# Side-chain swaps in a minibinder against an Hsp70 family protein

The target was an Hsp70 family protein from Campylobacterales, possibly just one domain of it.

Target sequence: GLSDSEIEKMVKDAELHKEEDARKKEVIEARNQADSLAHQTQKSLDEHKTNLNENDANEIQNAINALKECVKNDNATKVELEDKTKLLAQAAQKLGEAMANKNNAEQPKKKDDDVIDAEVE

Starting binder: SKDIDDEIDDIFDSVFKIFYLIKKLEKNADDSDSDEKARKLKRKIEKLFRKIEKAAEKVRDESPEDSGEISLLFYLLREIRDAFADVVRKIRRR

The two are predicted to dock like this:
């Protein structure tokens, strides 16, 4: 039969294999999420760019491009992908601001989309 | 909607709006002159979050599998919830 040492090694090896698979899955998931955010932010930028000044639109485009380059890098880590995803989400807040301010200035009629009335003054 | 991609696009626009509103609420947390403005903004964030959550669940139920956008939506909903809770706690300590 197997010695206690041999059994312990087999258990350790199985645990390492499971941990490696989990890490690979996390990187794949982070990569898919980053790719999806770059895609979705590009769509939103293209749709709403007339509501943004050129500076803000360029900043968002640069963040999209940086995230896309990170996604293409086969050696990108989960942390790098998540960091770039968060940076893009931060830049995309300017899209959210533009949409909120347009709604306040454009229509007196209320819309059902739960956009804030933005009377914080 | 017949075009799920359009629904997803609208949900992401709302996600961008809610991140902005949370940041706006955070800035108001340091401003002592408008507890009513902060309460109003907090309520609007809560209403928008519930609408986003509902719409995301609907799109997930109606969509084919393998959507990276839907996976991202639920990741961002968690991030929104955490960020909002942090700002609310910051306001309470004030």
């Amino acid at each position: 039969g197997l010695s206690d040492s041999e059994i312990e090694k087999m258990v350790k090896d199985a645990e390492l294999h499971k941990e490696e698979d989990a890490r690979k899955k996390e990187v794949i998931e982070a990569r898919n999420q980053a790719d999806s955010l770059a895609h979705q932010t590009q769509k939103s930028l293209d749709e709403h760019k007339t509501n943004l000044n050129e500076n803000d639109a360029n900043e968002i485009q640069n963040a999209i491009n940086a995230l896309k380059e990170c996604v293409k890098n086969d050696n990108a880590t989960k942390v790098e992908l998540e960091d770039k995803t968060k940076l893009l989400a931060q830049a995309a807040q300017k899209l959210g601001e533009a949409m909120a301010n347009k709604n306040n200035a454009e229509q007196p009629k209320k819309k059902d989309d739960d956009v804030i009335d933005a009377e914080v003054e | 909607s017949k075009d799920i991609d359009d629904e997803i696009d609208d949900i992401f626009d709302s996600v961008f709006k809610i991140f902005y509103l949370i940041k706006k609420l955070e800035k108001n947390a340091d401003d002592s002159d408008s507890d009513e403005k902060a309460r109003k903004l907090k309520r609007k964030i809560e209403k928008l979050f519930r609408k986003i959550e509902k719409a995301a669940e609907k799109v997930r139920d109606e969509s084919p599998e393998d959507s990276g956008e839907i996976s991202l939506l639920f990741y961002l909903l968690r991030e929104i919830r955490d960020a909002f809770a942090d700002v609310v706690r910051k306001i309470r300590r004030r």

All structures and effects on binding described here were predicted by computer, not measured.

## Along the binder's first and third helices

Round 1 made the swap Y20V, which was predicted to weaken binding greatly. In the binder's first helix, Tyr20 had lain against target Gly96, Glu97 and Ala100. Glycine and alanine leave room on a helix surface for a broad ring, and valine was probably too short to cover that patch. The variant could not be placed reliably on the target, so its contacts were unknown. The starting sequence remained the working design.

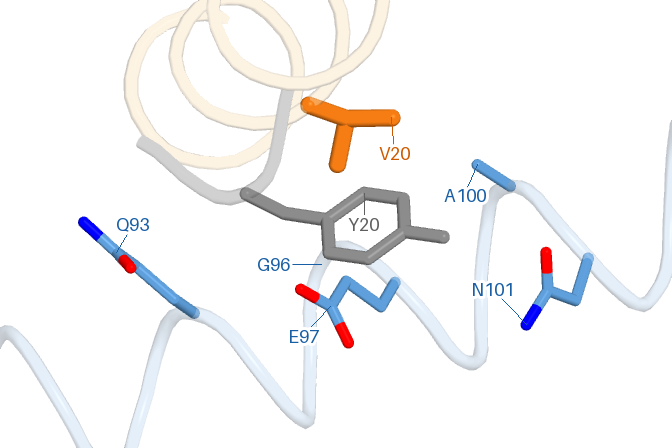
Y20V near target Gly96, Glu97 and Ala100, with the old side chain in gray, the new one in orange and target residues in blue. Here and below, any dashes link polar atoms that lie close in one sampled model; the description keeps to bonds found in a majority of the models.

Round 2 combined K17V and L72A, and the pair was predicted to strengthen binding. Binder Lys17 had touched target Met99, while valine touched both Met99 and Gly96, a plausible fit for a compact nonpolar group. In the third helix, Leu72 had met target Gln33, Ser36 and Leu37, but alanine kept only Gln33. The binder shifted, bringing its Tyr75 onto target Thr85 and its Leu76 onto target Leu37, which binder Phe16 no longer touched. Either swap could have driven the gain, and both entered the working design.

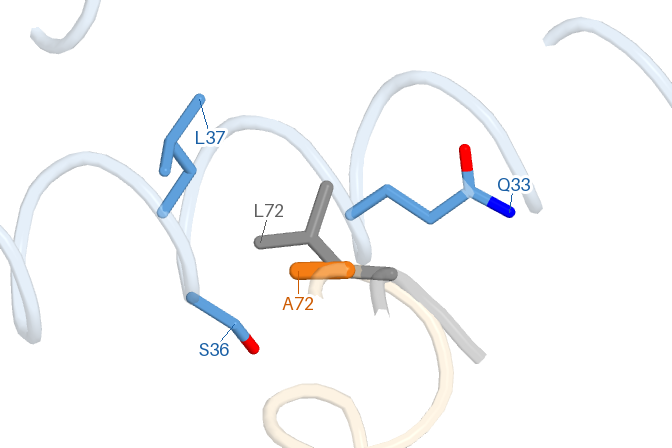
L72A beside target Gln33, Ser36 and Leu37.

In round 3, E46V with A72I left predicted binding about the same. Position 46, in the binder's second helix, had no lasting target contact with either side chain. Ile72, like alanine, reached only target Gln33. Binder Phe16 picked up target Leu37 and Leu95, while binder Tyr75 and Leu76 lost the contacts they had just gained, so the changes may have offset each other. Neither swap was kept.

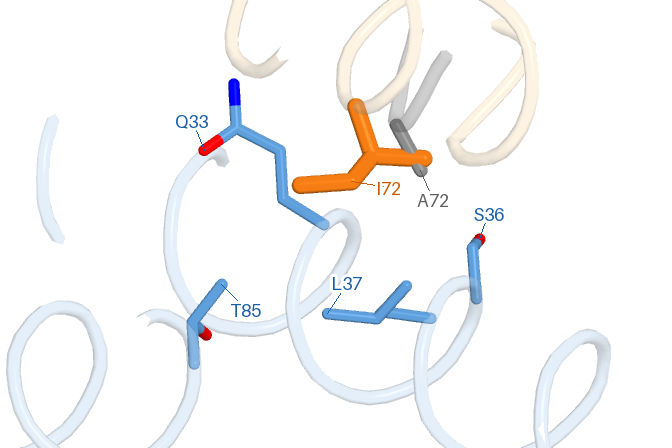
A72I with target Gln33, Ser36, Leu37 and Thr85.

Round 4 paired F16Y with V17K and was expected to hurt binding. Binder Phe16 had rested among target Thr41, Ser44, Ala92 and Met99. Tyrosine formed a hydrogen bond to Thr41, kept Ser44 and Ala92, and traded Met99 for Leu95. The restored binder Lys17 retained target Met99 but lost Gly96. Burying a hydroxyl in a partly nonpolar site can cost more than one hydrogen bond repays, though losing the valine could equally have explained the result. The working design stayed as it was.

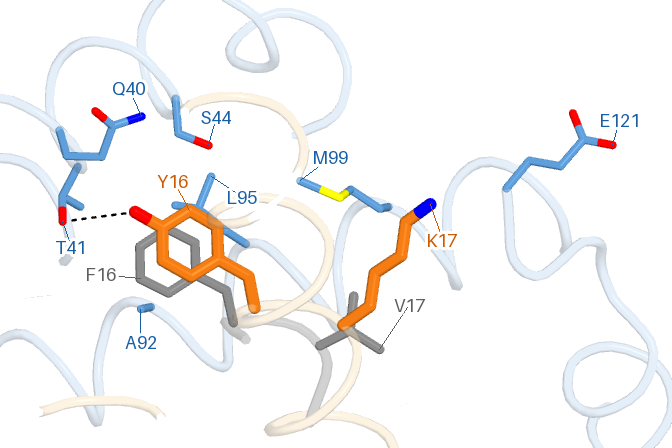
F16Y and V17K among target Thr41, Ser44, Ala92, Leu95 and Met99.

## Around target Ser36, Ser44 and Ala89

G68N, in round 5, made no appreciable difference to predicted binding. Gly68, in the binder's third helix, had made a backbone hydrogen bond to target Ser36, whereas asparagine leaned on target Asn32. A small polar side chain apparently fitted here, exchanging one contact for another without benefit. Glycine was retained.

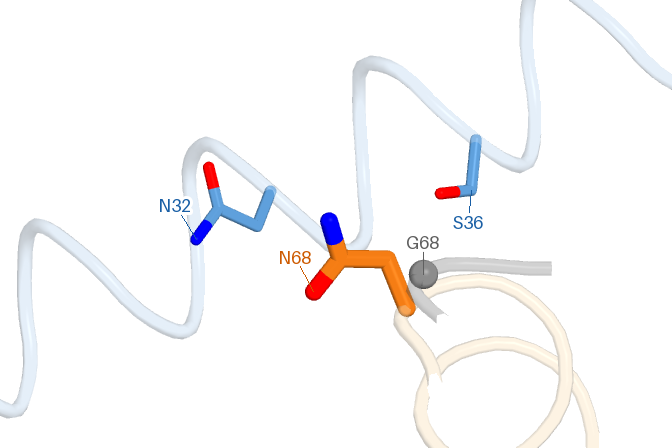
G68N next to target Asn32 and Ser36.

Round 6 introduced F19L, which was predicted to stabilize the complex. Both side chains at this first-helix position packed against target Ala89, so the contacts alone did not explain the gain. Leucine may have fitted the small nonpolar spot more comfortably than a rigid ring, and it also favors helical structure. Leu19 was carried into the working design.

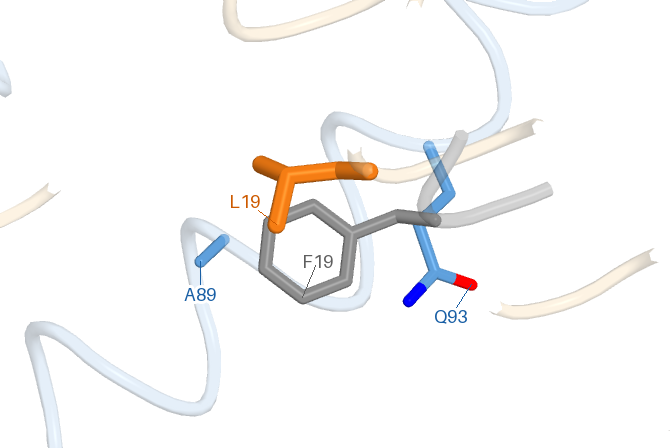
F19L beside target Ala89 and Gln93.

Round 7 brought K40N together with G68H, and binding was predicted to weaken. Binder position 40, in the second helix, held no steady contact before or after. His68 only grazed target Ser36, and the backbone hydrogen bonds to that serine from binder positions 68 and 69 both disappeared, although binder Tyr75 gained target Glu82. The ring may have been too bulky for such a close approach, but asparagine could also have unsettled the binder's own helix. Both swaps were dropped.

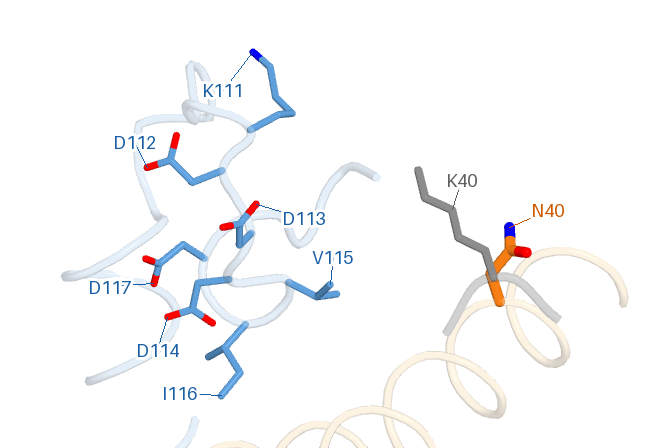
K40N with the target stretch from Lys111 to Asp117.

For round 8, F16R and L19T together were predicted to destabilize the complex severely. Binder Arg16 hydrogen-bonded to target Gln40 and Thr41 and touched Leu95, but gave up the ring's packing on Ser44, Ala92 and Met99. Binder Thr19 met target Gln93 instead of Ala89. Elsewhere, a salt bridge formed between binder Glu79 and target Lys86, and binder Gly68 lost its bond to target Ser36. The new polar contacts seemed a poor exchange for nonpolar packing at two neighboring sites, and the pair was discarded.

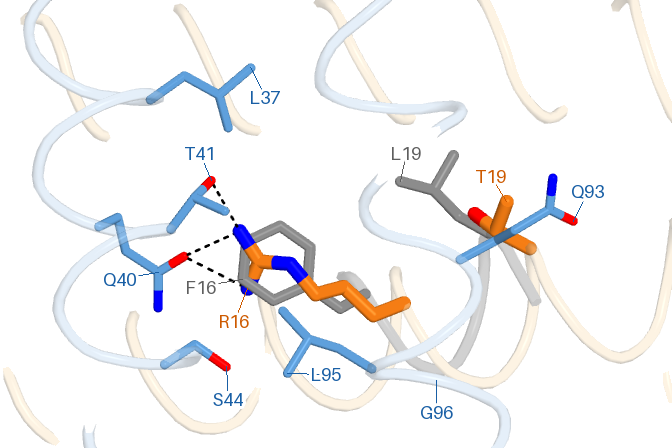
F16R and L19T with target Gln40, Thr41, Ser44, Gln93 and Leu95.

Round 9, D13F plus G68S, was expected to hurt binding badly. Asp13, in the binder's first helix, had hydrogen-bonded to target Ser44 and touched Met99, while lying near the like-charged Glu47. Phenylalanine kept only Met99, which binder Val17 stopped touching, perhaps because the ring crowded it out. Binder Ser68 scarcely reached target Ser36, and binder Glu69 lost its backbone bond there. With two regions disturbed, the loss could not be assigned to one swap. Neither was adopted.

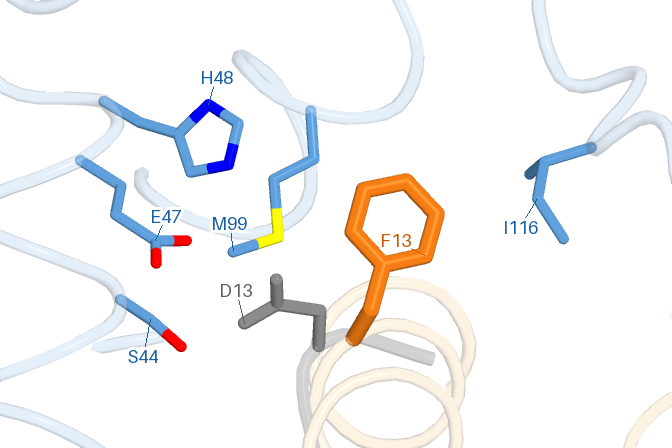
D13F near target Ser44, Glu47, His48 and Met99.

## The target helix from Leu37 to Glu47

Round 10 tested E36N with L76R, and the predicted result was much weaker binding. Binder position 36, in the second helix, made no stable contact in either form. Binder Leu76 had packed against target Leu37, which arginine hardly touched, and a charged group is a poor partner for a leucine. The binder moved, losing its Leu19 contact with target Ala89 and both backbone bonds to target Ser36. New contacts with target His48, Ala100 and Asn104 apparently did not compensate. Arginine was the likelier cause, though it was not tested alone, and the working design was unchanged.

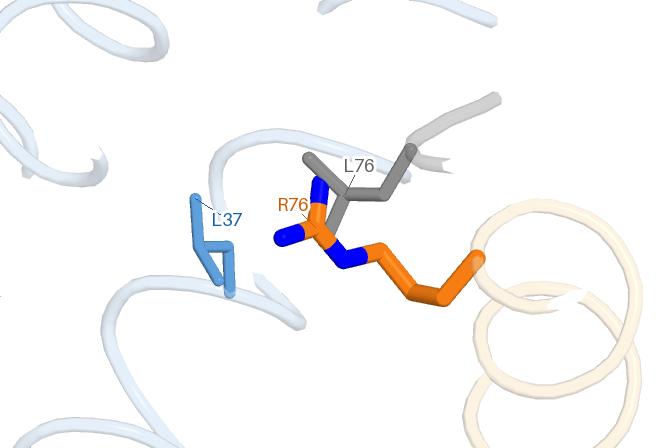
L76R beside target Leu37.

In round 11, D13N was predicted to leave binding essentially unchanged. Asparagine preserved the hydrogen bond to target Ser44 and the packing on Met99 while removing the negative charge near Glu47. The contact between binder Leu19 and target Ala89 also lapsed. Either the repulsion had been mild or its relief was offset, but a small polar residue seemed acceptable with or without charge. Asp13 stayed.

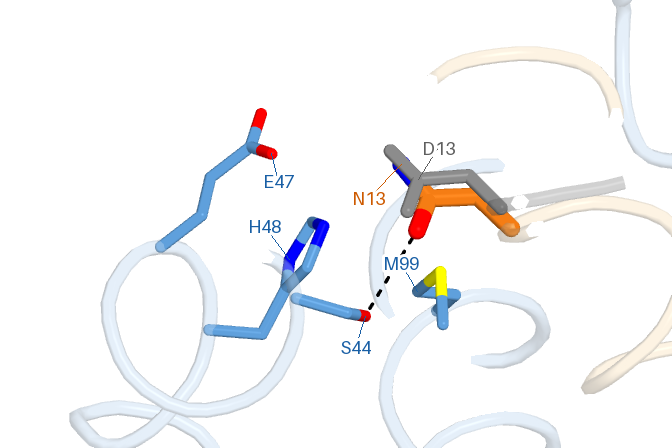
D13N with target Ser44, Glu47, His48 and Met99.

The round 12 swaps, L19R and R39Q, were predicted to weaken binding sharply. Binder Arg19 barely met target Ala89, where leucine had packed, and position 39 in the binder's second helix had no persistent contact either way. Binder Asp9 gained some packing on target Lys43. As in round 8, a polar replacement for Leu19 accompanied a large loss, suggesting a need for a nonpolar side chain, although a second swap was present both times. The pair was set aside.

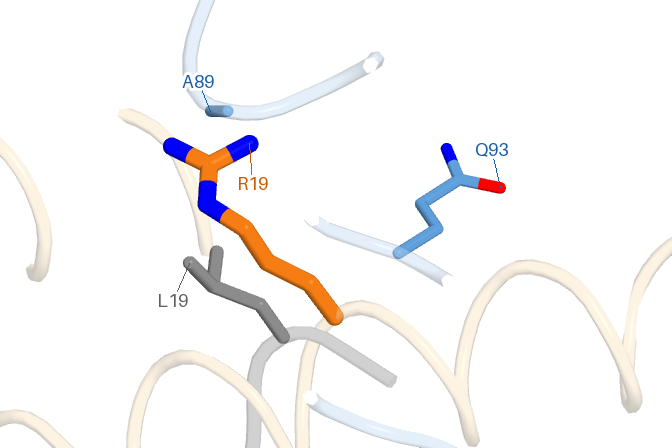
L19R near target Ala89 and Gln93.

Round 13 joined D9Q to L76V and was predicted to destabilize the complex. Asp9, early in the binder's first helix, had formed a hydrogen bond to target Gln40 and a salt bridge with Lys43. Neutral glutamine merely rested against Lys43. Binder Val76 still touched target Leu37, but binder Glu69 lost its backbone bond to target Ser36. The missing polar bonds may have mattered, as may valine's shorter reach and lower preference for helices. Neither swap went forward.

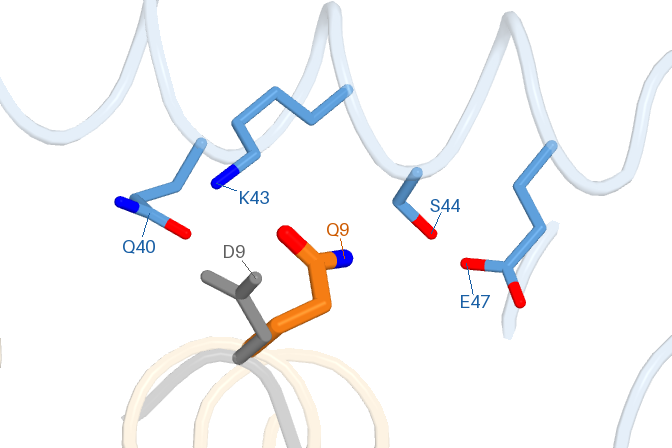
D9Q with target Gln40, Lys43, Ser44 and Glu47.

Round 14 combined D9P and Y75G, a pair expected to help binding. Binder Pro9 only brushed target Gln40 and Lys43, so the salt bridge was dispensable, at least in this combination. Binder Gly75 gave up the tyrosine's contact with target Thr85 and just grazed Gln33. The binder repositioned, with its Phe16 now on target Leu37, its Ala72 on Asn32 and its Leu76 on Gln33, while both backbone bonds to target Ser36 were lost. Proline and glycine usually disfavor helices, so the gain may have come from the new seating, though neither swap could be credited separately. Both joined the working design.

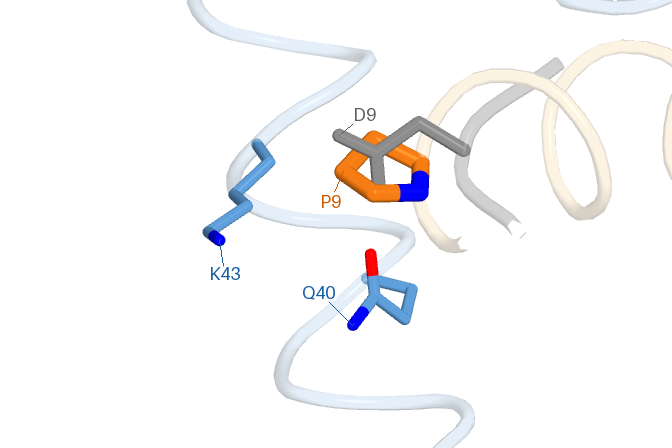
D9P beside target Gln40 and Lys43.

## Target Gln40 and the surrounding surface

In round 15, F12K with G75N was predicted to destabilize the complex greatly. Phe12, in the binder's first helix, had covered target Leu37 and Gln40, and binder Gly75 had made only glancing contact with target Gln33. No dependable bound arrangement emerged, leaving the new contacts unknown. Lysine would have removed an aromatic surface and placed a positive charge near target Leu37 and Lys43, a plausible cause, though asparagine may have contributed. Both swaps were rejected.

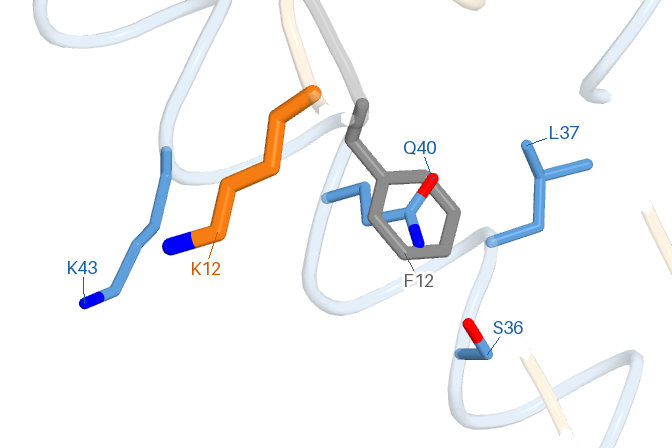
F12K with target Ser36, Leu37, Gln40 and Lys43.

Round 16 made the single swap E36R, with no clear effect on predicted binding. Neither side chain at this second-helix position of the binder maintained contact with the target, which probably explained why even a charge reversal was tolerated. The working design kept Glu36.

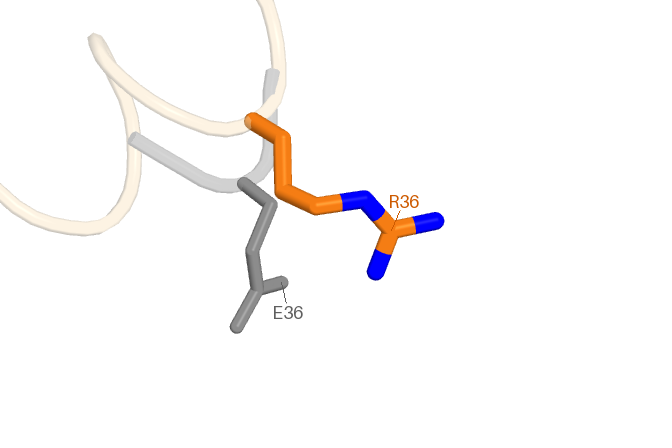
E36R on the binder, with no target residue close enough to be drawn.

Round 17 paired S71G with E79I, and predicted binding stayed about level. Both positions lay in the binder's third helix, where residue 71 had no regular target contact before or after. Isoleucine removed the negative charge of binder Glu79 near target Glu82 but only skimmed target Gln33 and Lys86. Binder Leu76 regained target Leu37, while binder Phe16 lost it and binder Asp13 lost its bond to target Ser44. These gains and losses may have balanced, and the swaps were not retained.

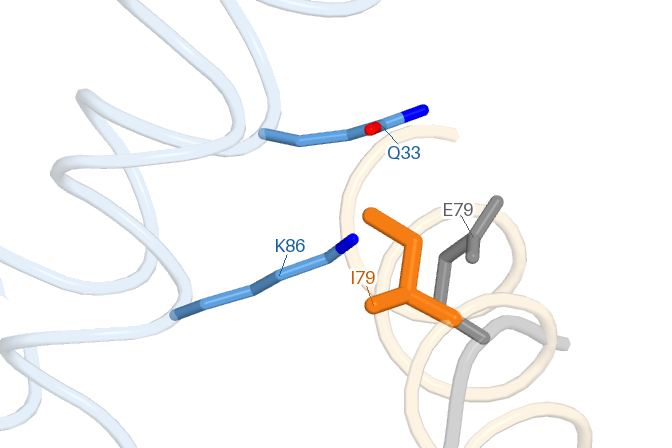
E79I near target Gln33 and Lys86.

## The whole interface

The best design overall came from round 14 and carried D9P, K17V, F19L, L72A and Y75G. It was predicted to bind far more strongly than the starting binder, with a confidently modelled interface.

Final binder: SKDIDDEIPDIFDSVFVILYLIKKLEKNADDSDSDEKARKLKRKIEKLFRKIEKAAEKVRDESPEDSGEISALFGLLREIRDAFADVVRKIRRR

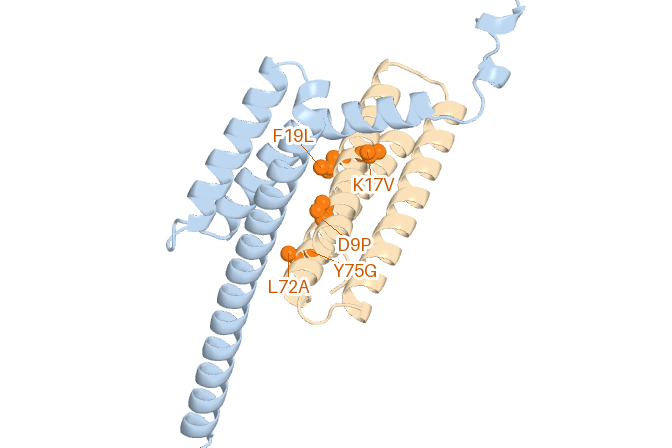
The final complex, with the target in pale blue, the binder in pale orange and side chains that differ from the start as orange spheres.

The predictions favored a binder whose first helix laid mostly nonpolar side chains across the target's helices. Binder Phe12 covered target Leu37 and Gln40, Phe16 sat among target Leu37, Thr41, Ser44, Ala92 and Leu95, and Tyr20 spanned target Gly96, Glu97 and Ala100. Aromatic rings appeared to suit all three positions, with the most direct evidence at 20 and a possible preference for no hydroxyl at 16. Beside them, binder Leu19 was favored over phenylalanine against target Ala89, and the compact Val17 met target Met99. Binder position 13 accepted aspartate or asparagine next to target Ser44, and binder Lys23 rested on target Gln93.

On the third helix, the favored arrangement placed binder Ala72 against target Asn32 and Gln33, binder Leu76 against Gln33, and binder Glu69 in hydrogen bonds with target Ser36 and Gln40. Glycine at binder position 75 was favored only in combination with Pro9, and isoleucine at 72 brought no evident advantage.

The predictions argued against shrinking binder Tyr20 to valine. Less directly, because those swaps came in pairs, they disfavored charged side chains at binder positions 12, 16, 19 and 76, and bulky rings at 13 and 68. New hydrogen bonds and salt bridges did not rescue designs that gave up nonpolar packing, and removing like-charge neighbors of target Glu47 or Glu82 brought no predicted gain.